The target is a PTS EIIB type-3 domain-containing protein from Lachnospiraceae.

Target sequence: MKRIVLICMSGLSTNLLVNKMKRTAKERGIEAEICAMSELAFTRYEKPTDVLLLGPQVSFRLEEMKQKLCPAGVRVALIEPENFARMDAEAVLQQAMEA

Starting antibody Fv, numbered sequentially along each chain: VH: EVQLVESGGGLVQPGGSLRLSCAASGFTSGYSITNWVRQAPGKGLEWVGQIFIVLEYSTTHYAESVKGRFTISRDDSKNSLYLQMNSLKTEDTAVYYCARTPYEGGFQVLYWGQGTTVTVSS VL: DIVMTQTPLSLSVTPGQPASISCKSSQSDLDWDDDILINWVLQKPGQSPQRLIYEASKRYSGVPDRFSGSGSGTDFTLKISRVEAEDVGVYYCMQLGLETTFGQGTKLEIK

Structure prediction before any mutation:
Amino acid sequence: MKRIVLICMSGLSTNLLVNKMKRTAKERGIEAEICAMSELAFTRYEKPTDVLLLGPQVSFRLEEMKQKLCPAGVRVALIEPENFARMDAEAVLQQAMEA
Amino acid sequence: EVQLVESGGGLVQPGGSLRLSCAASGFTSGYSITNWVRQAPGKGLEWVGQIFIVLEYSTTHYAESVKGRFTISRDDSKNSLYLQMNSLKTEDTAVYYCARTPYEGGFQVLYWGQGTTVTVSS
Amino acid sequence: DIVMTQTPLSLSVTPGQPASISCKSSQSDLDWDDDILINWVLQKPGQSPQRLIYEASKRYSGVPDRFSGSGSGTDFTLKISRVEAEDVGVYYCMQLGLETTFGQGTKLEIK
Repeated sequence: MKRIVLICMSGLSTNLLVNKMKRTAKERGIEAEICAMSELAFTRYEKPTDVLLLGPQVSFRLEEMKQKLCPAGVRVALIEPENFARMDAEAVLQQAMEA
Repeated sequence: EVQLVESGGGLVQPGGSLRLSCAASGFTSGYSITNWVRQAPGKGLEWVGQIFIVLEYSTTHYAESVKGRFTISRDDSKNSLYLQMNSLKTEDTAVYYCARTPYEGGFQVLYWGQGTTVTVSS
Repeated sequence: DIVMTQTPLSLSVTPGQPASISCKSSQSDLDWDDDILINWVLQKPGQSPQRLIYEASKRYSGVPDRFSGSGSGTDFTLKISRVEAEDVGVYYCMQLGLETTFGQGTKLEIK
């Protein structure tokens, strides 16, 4: 079970992408827990996280989040803006599943 | 203050073309969803198409009734979106609205323009 | 393809009385945790649509508290606790998405 959290400025597109990712994971037989939240909500999120994906609108946070979270075993990556724009759940899910 | 202003409507013959504009002000984000919605005389609201903007990238989707004839494009220098309408039919007669959901402020806020009228008639 | 079905299509209400409008989504495979993309809009006579409710139940700023939204899954409701003359118009439910869908509209009239 890989636990994936998306952080972006909350909104319609993030929820749509997460739901497509959940659907894709189910269709592919991939065991993943996928959710989205604000950065503030994440500071209070107590569940273990394996992968943190940053939306393009918060890309400026990437290096700080890496430095804070990589020592705790969290992989931090930026969602490619084109894949986010296309709602390409397969590409984003694959990015999350890569080591 | 956020404002959306549609323009470019008018009278055109069947088979003709028009370009509608949606000018936005008060938006500063490079992230948005904008829908074109139309309303034929005496009818309800009908979705026409959408542009999803992420920085320099965008993706468009269209209703089946307009696919291949209508194209949504952007001009970031004018903070404007366009609906290019080709091969117009009498059933395309409607008031056309742009409706925008910006990603600013972290919540979903839907804004509507005032509308621009397109009449397709011989 | 998602179809949004509104009932009733027409309401005639005495001022001060409540009104209720139902919206049902045809999709059954939505796997949303708590994120409902259902919006309600009002189009007053001769005007462009105006926003009322987002996320099924949250009022936009400036919308009177006599308007309330509820529902989950595929069934959603807009209620007006006490109808006023200014509430006349056509109410649409809509599902925001990559392909946005509207209900047929419900015309509210004062008797």

All structures and effects described here are computed predictions, untested by experiment.

What happens on changing light-chain Asp29 to Leu?

Prediction: The candidate underperforms in silico, so the starting antibody remains the working design. Asp29, in CDR-L1, has no steady contact with the target, and the Leu variant cannot be placed reliably, so contacts do not explain the loss.

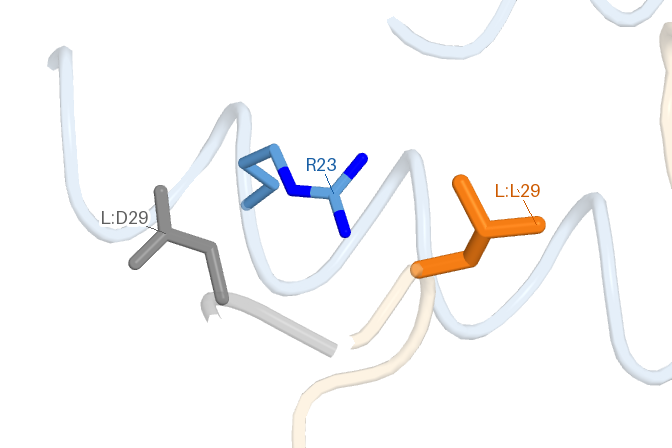
Light-chain Asp29 to Leu, overlaid on the earlier pose, with the old side chain gray, the new one orange and target Arg23 blue. Here and below, any dashes link polar atoms that lie close in one sampled model; a bond that most other predictions lack is treated as absent in the text.

How does heavy-chain Val54 to Met fare together with heavy-chain Tyr57 to Lys?

Prediction: Computed affinity decreases, and the pair is dropped. In CDR-H2, Val54 sits against target Pro56, Pro81, Phe84 and Ala85, while Tyr57 lies on target Pro81 and Glu82. The new arrangement is uncertain, but long, flexible side chains may fit this largely nonpolar patch less well.

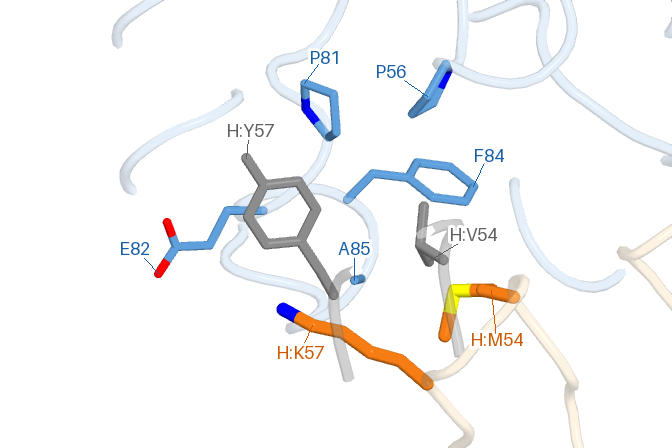
Heavy-chain Val54 to Met and Tyr57 to Lys, with target Pro56, Pro81, Glu82, Phe84 and Ala85.

What about heavy-chain Phe52 to Arg with light-chain Trp32 to Asp?

Prediction: This candidate is predicted to bind more weakly and is set aside. Phe52, in CDR-H2, contacts target Ser13, Phe84, Ala85 and Met87, and Trp32, in CDR-L1, covers target Leu16 and Asn19. No dependable pose emerges, though burying charges in place of two aromatic rings is plausibly costly.

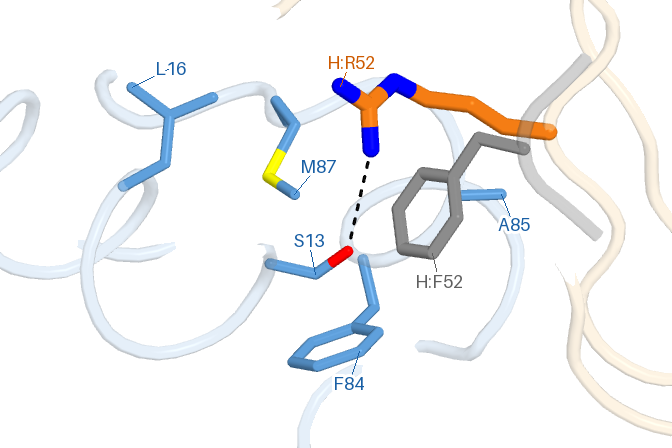
Heavy-chain Phe52 to Arg, with target Ser13, Leu16, Phe84, Ala85 and Met87.

And heavy-chain Phe52 to Val with light-chain Trp32 to Leu?

Prediction: The pair also underperforms in silico and is not kept. Both side chains stay hydrophobic but shrink, so they may cover less of the same target surfaces. The pose is unresolved, and neither substitution can be blamed alone.

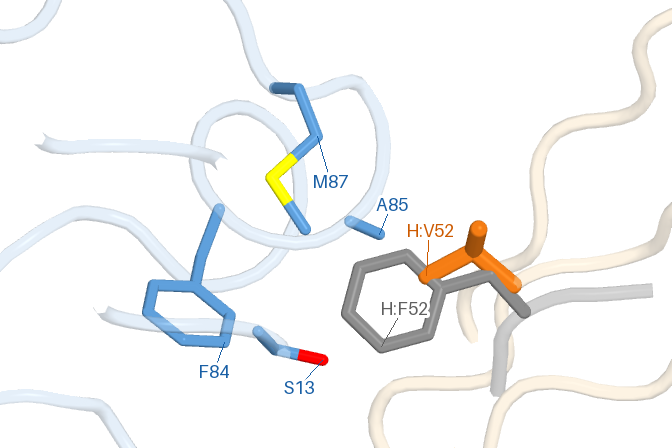
Heavy-chain Phe52 to Val, with target Ser13, Phe84, Ala85 and Met87.

What does heavy-chain Tyr57 to Asn do?

Prediction: Modelled affinity decreases, so Tyr57 stays. Its ring offers a broad face to target Pro81 and Glu82. A short polar amide probably cannot replace that surface, although where Asn would sit is unclear.

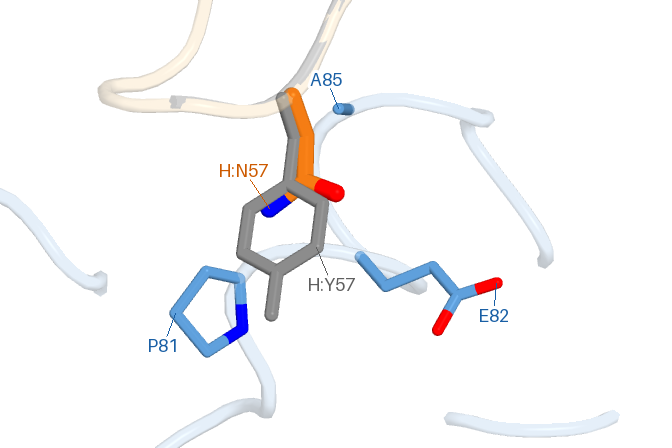
Heavy-chain Tyr57 to Asn, with target Pro81, Glu82 and Ala85.

What follows from heavy-chain Glu104 to Gly?

Prediction: Weaker binding is expected, and Glu104 is retained. This CDR-H3 residue only grazes target Met9, which hardly explains the result. Glycine might loosen the loop, but there is no trustworthy structure to check.

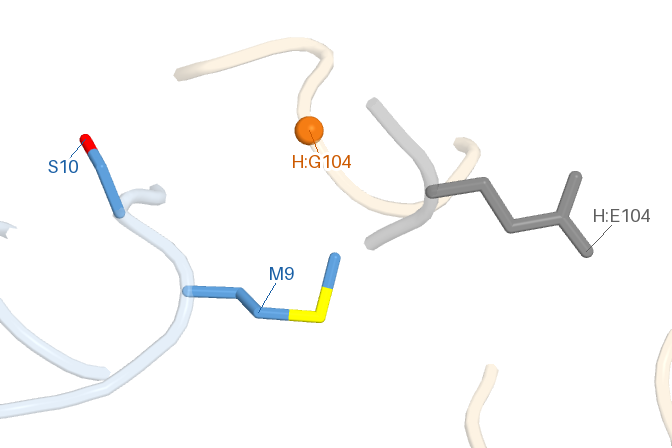
Heavy-chain Glu104 to Gly, overlaid on the earlier pose, with target Met9 and Ser10.

How does heavy-chain Tyr31 to Phe compare?

Prediction: The candidate is predicted to bind more tightly and becomes the working design. Without its hydroxyl, this CDR-H1 residue loses a hydrogen bond to the backbone of target Pro56, yet the ring still rests on Pro56 and Gln57. In CDR-H3, heavy-chain Gly106 gains a backbone-to-backbone hydrogen bond with target Leu12, and heavy-chain Phe107 meets target Gly11 and Leu12 as heavy-chain Gln108 leaves Leu12. The hydroxyl appears dispensable, and the gain may come partly from this rearrangement.

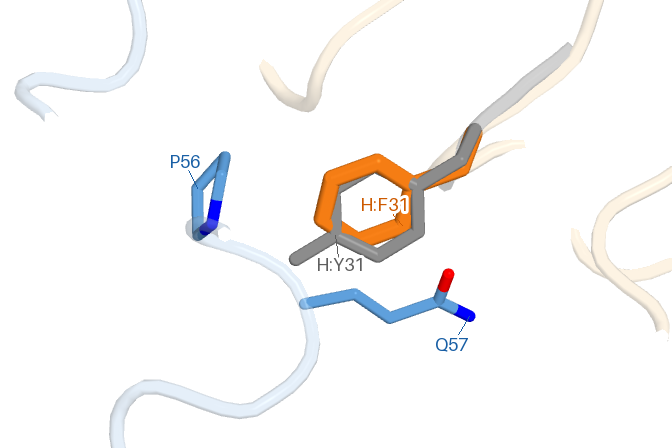
Heavy-chain Tyr31 to Phe, with target Pro56 and Gln57.

What is the effect of heavy-chain Val54 to Tyr plus heavy-chain Thr101 to Val?

Prediction: Computed affinity decreases sharply, and neither is adopted. Val54 is tucked among four nonpolar target residues, whereas Thr101, in CDR-H3, makes no consistent contact. Crowding by the much larger Tyr is a reasonable guess, but the paired change and an uncertain pose leave the cause open.

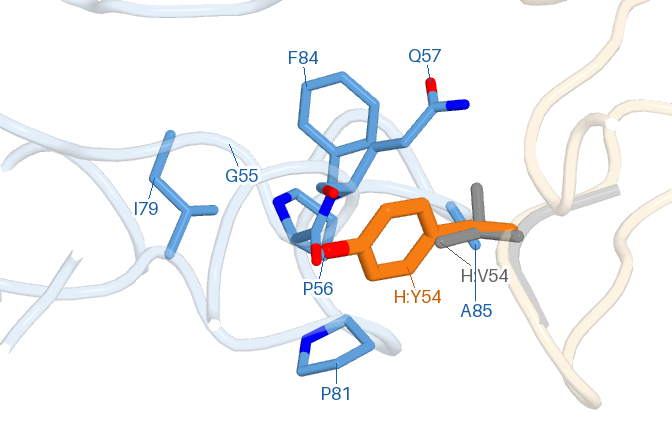
Heavy-chain Val54 to Tyr, overlaid on the earlier pose, with target residues including Pro56, Pro81, Phe84 and Ala85.

What if heavy-chain Phe31 to Trp accompanies light-chain Ser28 to Gln?

Prediction: The candidate underperforms by a wide margin in silico and is discarded. Phe31 lies against target Pro56 and Gln57, while Ser28, in CDR-L1, has no stable partner on the target. The larger indole may not fit, though the complex cannot be modelled with confidence.

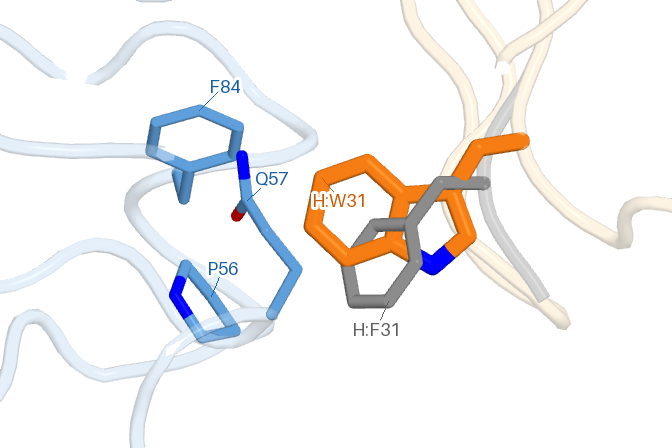
Heavy-chain Phe31 to Trp, with target Pro56, Gln57 and Phe84.

How do heavy-chain Phe52 to Asn and heavy-chain Gly106 to Glu behave together?

Prediction: Modelled affinity is about unchanged, and the working design stands. Asn52 trades the ring's packing for a hydrogen bond to the backbone of target Ala85, while position 106 loses its bond to target Leu12. Heavy-chain Phe107 leaves target Leu12 and Asn15, and heavy-chain Gln108 settles on target Gly11 and Leu12. Gains and losses may cancel, so a ring at 52 seems replaceable in this setting.

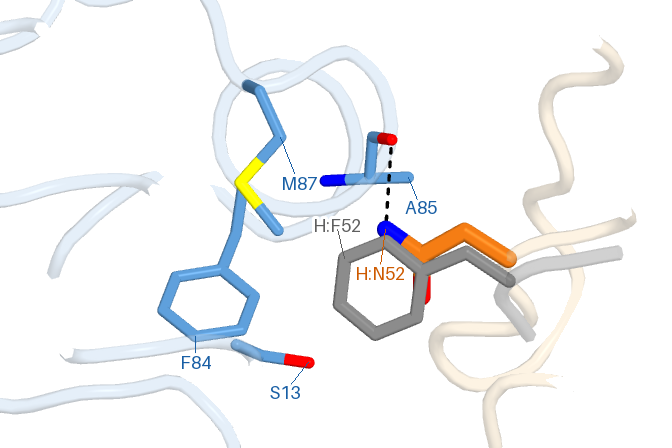
Heavy-chain Phe52 to Asn, with target Ser13, Phe84, Ala85 and Met87.

What comes of heavy-chain Tyr57 to Thr with heavy-chain Tyr103 to Leu?

Prediction: The pair is expected to bind more weakly, so both tyrosines remain. Thr57 touches target Glu82 and Ala85 but gives up Pro81. In CDR-H3, Leu103 exchanges packing against target Met9 and Gln57 for Ser10, Leu12 and Ser13, plus a backbone hydrogen bond to Gln57. Heavy-chain Gly106 and Phe107 lose their hold on the target's Gly11–Leu12 segment, so either loop could account for the decline.

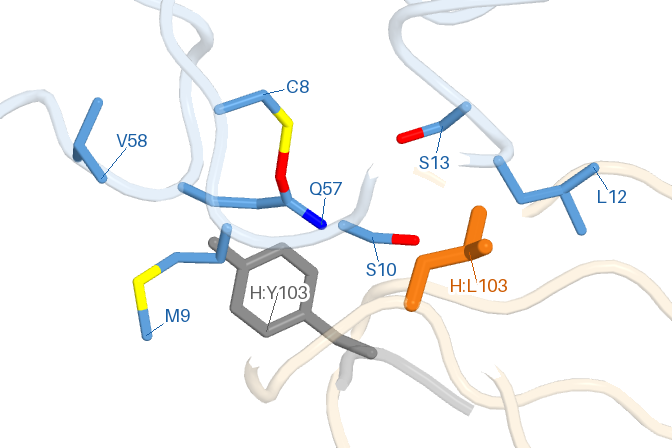
Heavy-chain Tyr103 to Leu, with target residues including Met9, Ser10, Leu12, Ser13 and Gln57.

What about heavy-chain Phe31 to Leu with light-chain Leu30 to Tyr?

Prediction: Much weaker binding is computed, and the candidate is dropped. Leu at 31 lacks the flat ring that meets target Pro56 and Gln57, while Tyr adds bulk at a CDR-L1 position that only brushes target Arg23. With no reliable pose, either could be responsible.

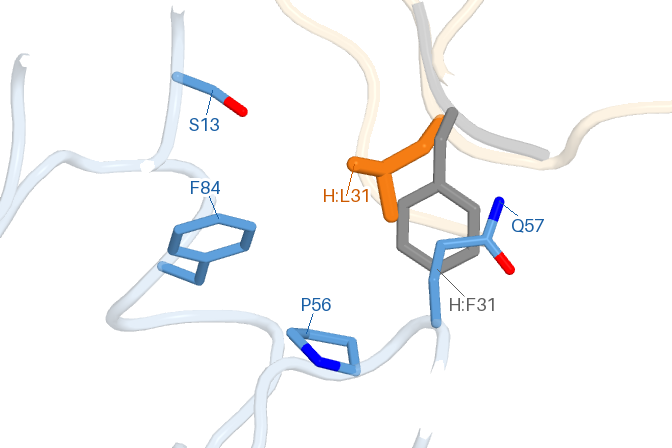
Heavy-chain Phe31 to Leu, with target Ser13, Pro56, Gln57 and Phe84.

What does light-chain Ser28 to Gln do alone?

Prediction: It performs on a par with the working design in silico and is not carried forward. Neither side chain engages the target steadily, although heavy-chain Gln108 replaces heavy-chain Gly106 and Phe107 at target Leu12. This neutral result points to heavy-chain Trp31 as the likely cause of the large loss when the two were combined.

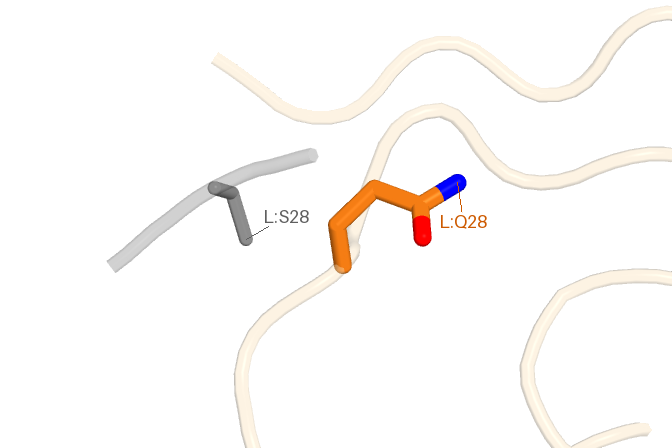
Light-chain Ser28 to Gln, with the old binder overlaid on the new pose and no target residue near enough to draw.

How does heavy-chain Leu55 to Asp fare?

Prediction: Expected affinity decreases steeply, so Leu55 stays. This CDR-H2 residue makes a hydrophobic contact with target Pro81. The variant's pose is unclear, but a carboxylate there would probably shed water without finding a polar partner.

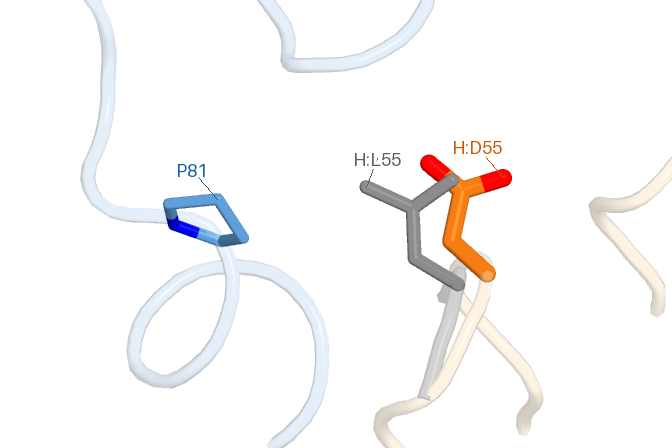
Heavy-chain Leu55 to Asp, with target Pro81.

What happens with heavy-chain Gln108 to Asp?

Prediction: The candidate outperforms the working design in silico and replaces it. Gln108 has no steady contact at this stage, whereas Asp108 hydrogen-bonds to target Ser10 and the backbone of Gly11 and Leu12, and leans on Leu12. These residues lie at the start of a helix, where exposed backbone NH groups often suit a carboxylate. That may outweigh the contacts lost by heavy-chain Tyr103, Gly106 and Phe107 with target Gln57, Leu12 and Gly11, respectively.

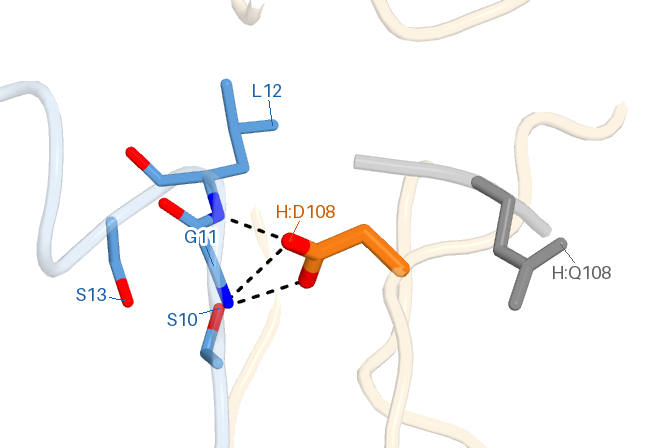
Heavy-chain Gln108 to Asp, with target Ser10, Gly11, Leu12 and Ser13.

What does heavy-chain Phe52 to Arg do on its own?

Prediction: It is predicted to bind more weakly, and Phe52 is kept. Arg forms a hydrogen bond to target Ser13 and still reaches Ala85 and Met87, but loses Phe84. The new bond apparently does not repay placing a long, charged side chain on this mostly nonpolar surface.

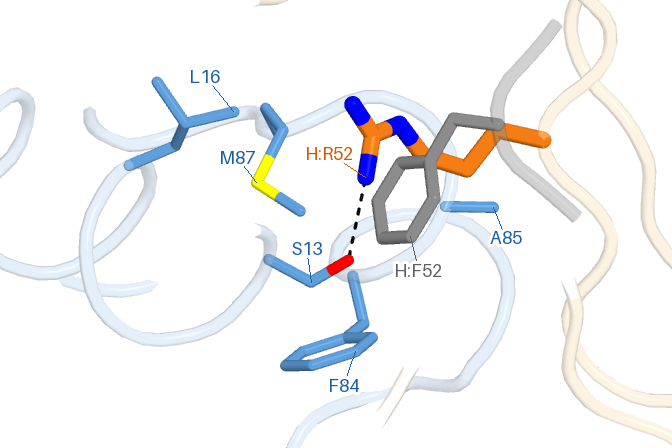
Heavy-chain Phe52 to Arg, with target Ser13, Leu16, Phe84, Ala85 and Met87.

How does heavy-chain Thr101 to Ile fare with light-chain Asp29 to Leu?

Prediction: Computed affinity increases, and both substitutions are kept. The pose shifts: Thr101 by now rests on target Leu12, but Ile101 scarcely reaches it. Light-chain Leu29 and Asp31 gain backbone hydrogen bonds to target Asn19, and light-chain Leu30 moves onto target Leu16 and Asn19 as light-chain Leu37 leaves Leu16. Since Asp29 to Leu alone underperforms in the starting antibody, its effect probably depends on Ile101 or the other retained substitutions.

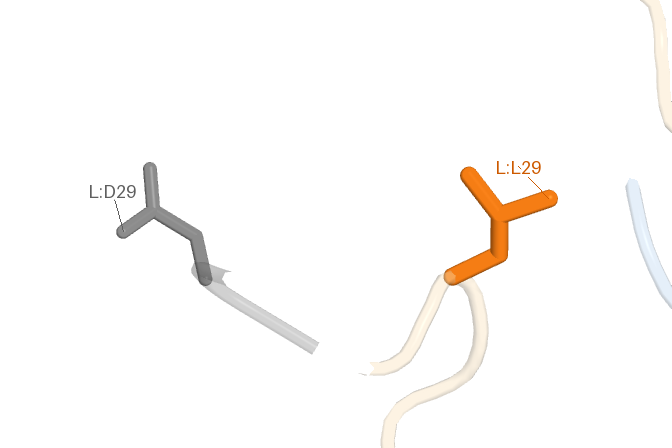
Light-chain Asp29 to Leu, with the old binder overlaid on the new pose and no target residue near enough to draw.

The best design overall carries heavy-chain Tyr31 to Phe, Thr101 to Ile and Gln108 to Asp, plus light-chain Asp29 to Leu. It is predicted to bind far more tightly than the start, and its interface is modelled with moderate confidence.

Final sequence: VH: EVQLVESGGGLVQPGGSLRLSCAASGFTSGFSITNWVRQAPGKGLEWVGQIFIVLEYSTTHYAESVKGRFTISRDDSKNSLYLQMNSLKTEDTAVYYCARIPYEGGFDVLYWGQGTTVTVSS VL: DIVMTQTPLSLSVTPGQPASISCKSSQSLLDWDDDILINWVLQKPGQSPQRLIYEASKRYSGVPDRFSGSGSGTDFTLKISRVEAEDVGVYYCMQLGLETTFGQGTKLEIK

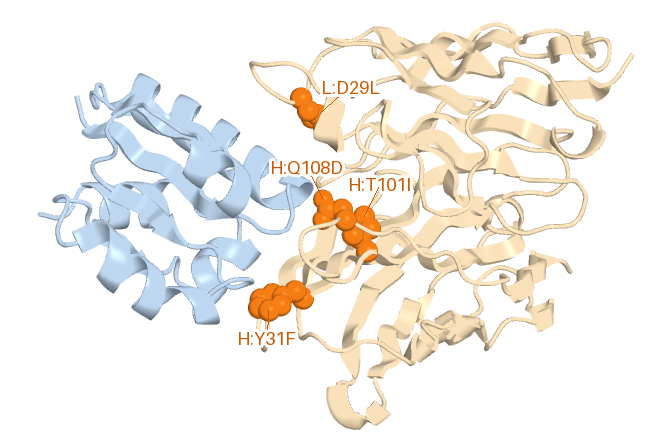
The whole final complex, with the target pale blue, the binder pale orange and side chains that differ from the start as orange spheres.

The predictions favor close, mostly nonpolar packing on target Pro56 and the stretch from Pro81 to Met87. On the heavy chain, that means Phe at 31, compact Val at 54, hydrophobic Leu at 55 and aromatic Tyr at 57, with Thr59 hydrogen-bonding to the backbone of target Ala85. Phe suits heavy-chain position 52, although Asn is tolerated alongside Glu106.

Along the target helix from Gly11 to Arg23, the models favor light-chain Leu30, Trp32, Ile36, Leu37, Leu96 and Leu98 as a hydrophobic surface, supported by backbone bonds to target Asn19 and a salt bridge from light-chain Asp31 to target Arg23. Asp is favored at heavy-chain 108, though its bonds to the start of the helix are not evident in the final pose.

The predictions argue against Arg at heavy-chain 52, Asp at 55, small polar residues at 57 and Gly at 104. Less certainly, because the evidence comes from paired substitutions, they also disfavor larger side chains at heavy-chain 54, Trp or Leu at heavy-chain 31, and replacing light-chain Trp32.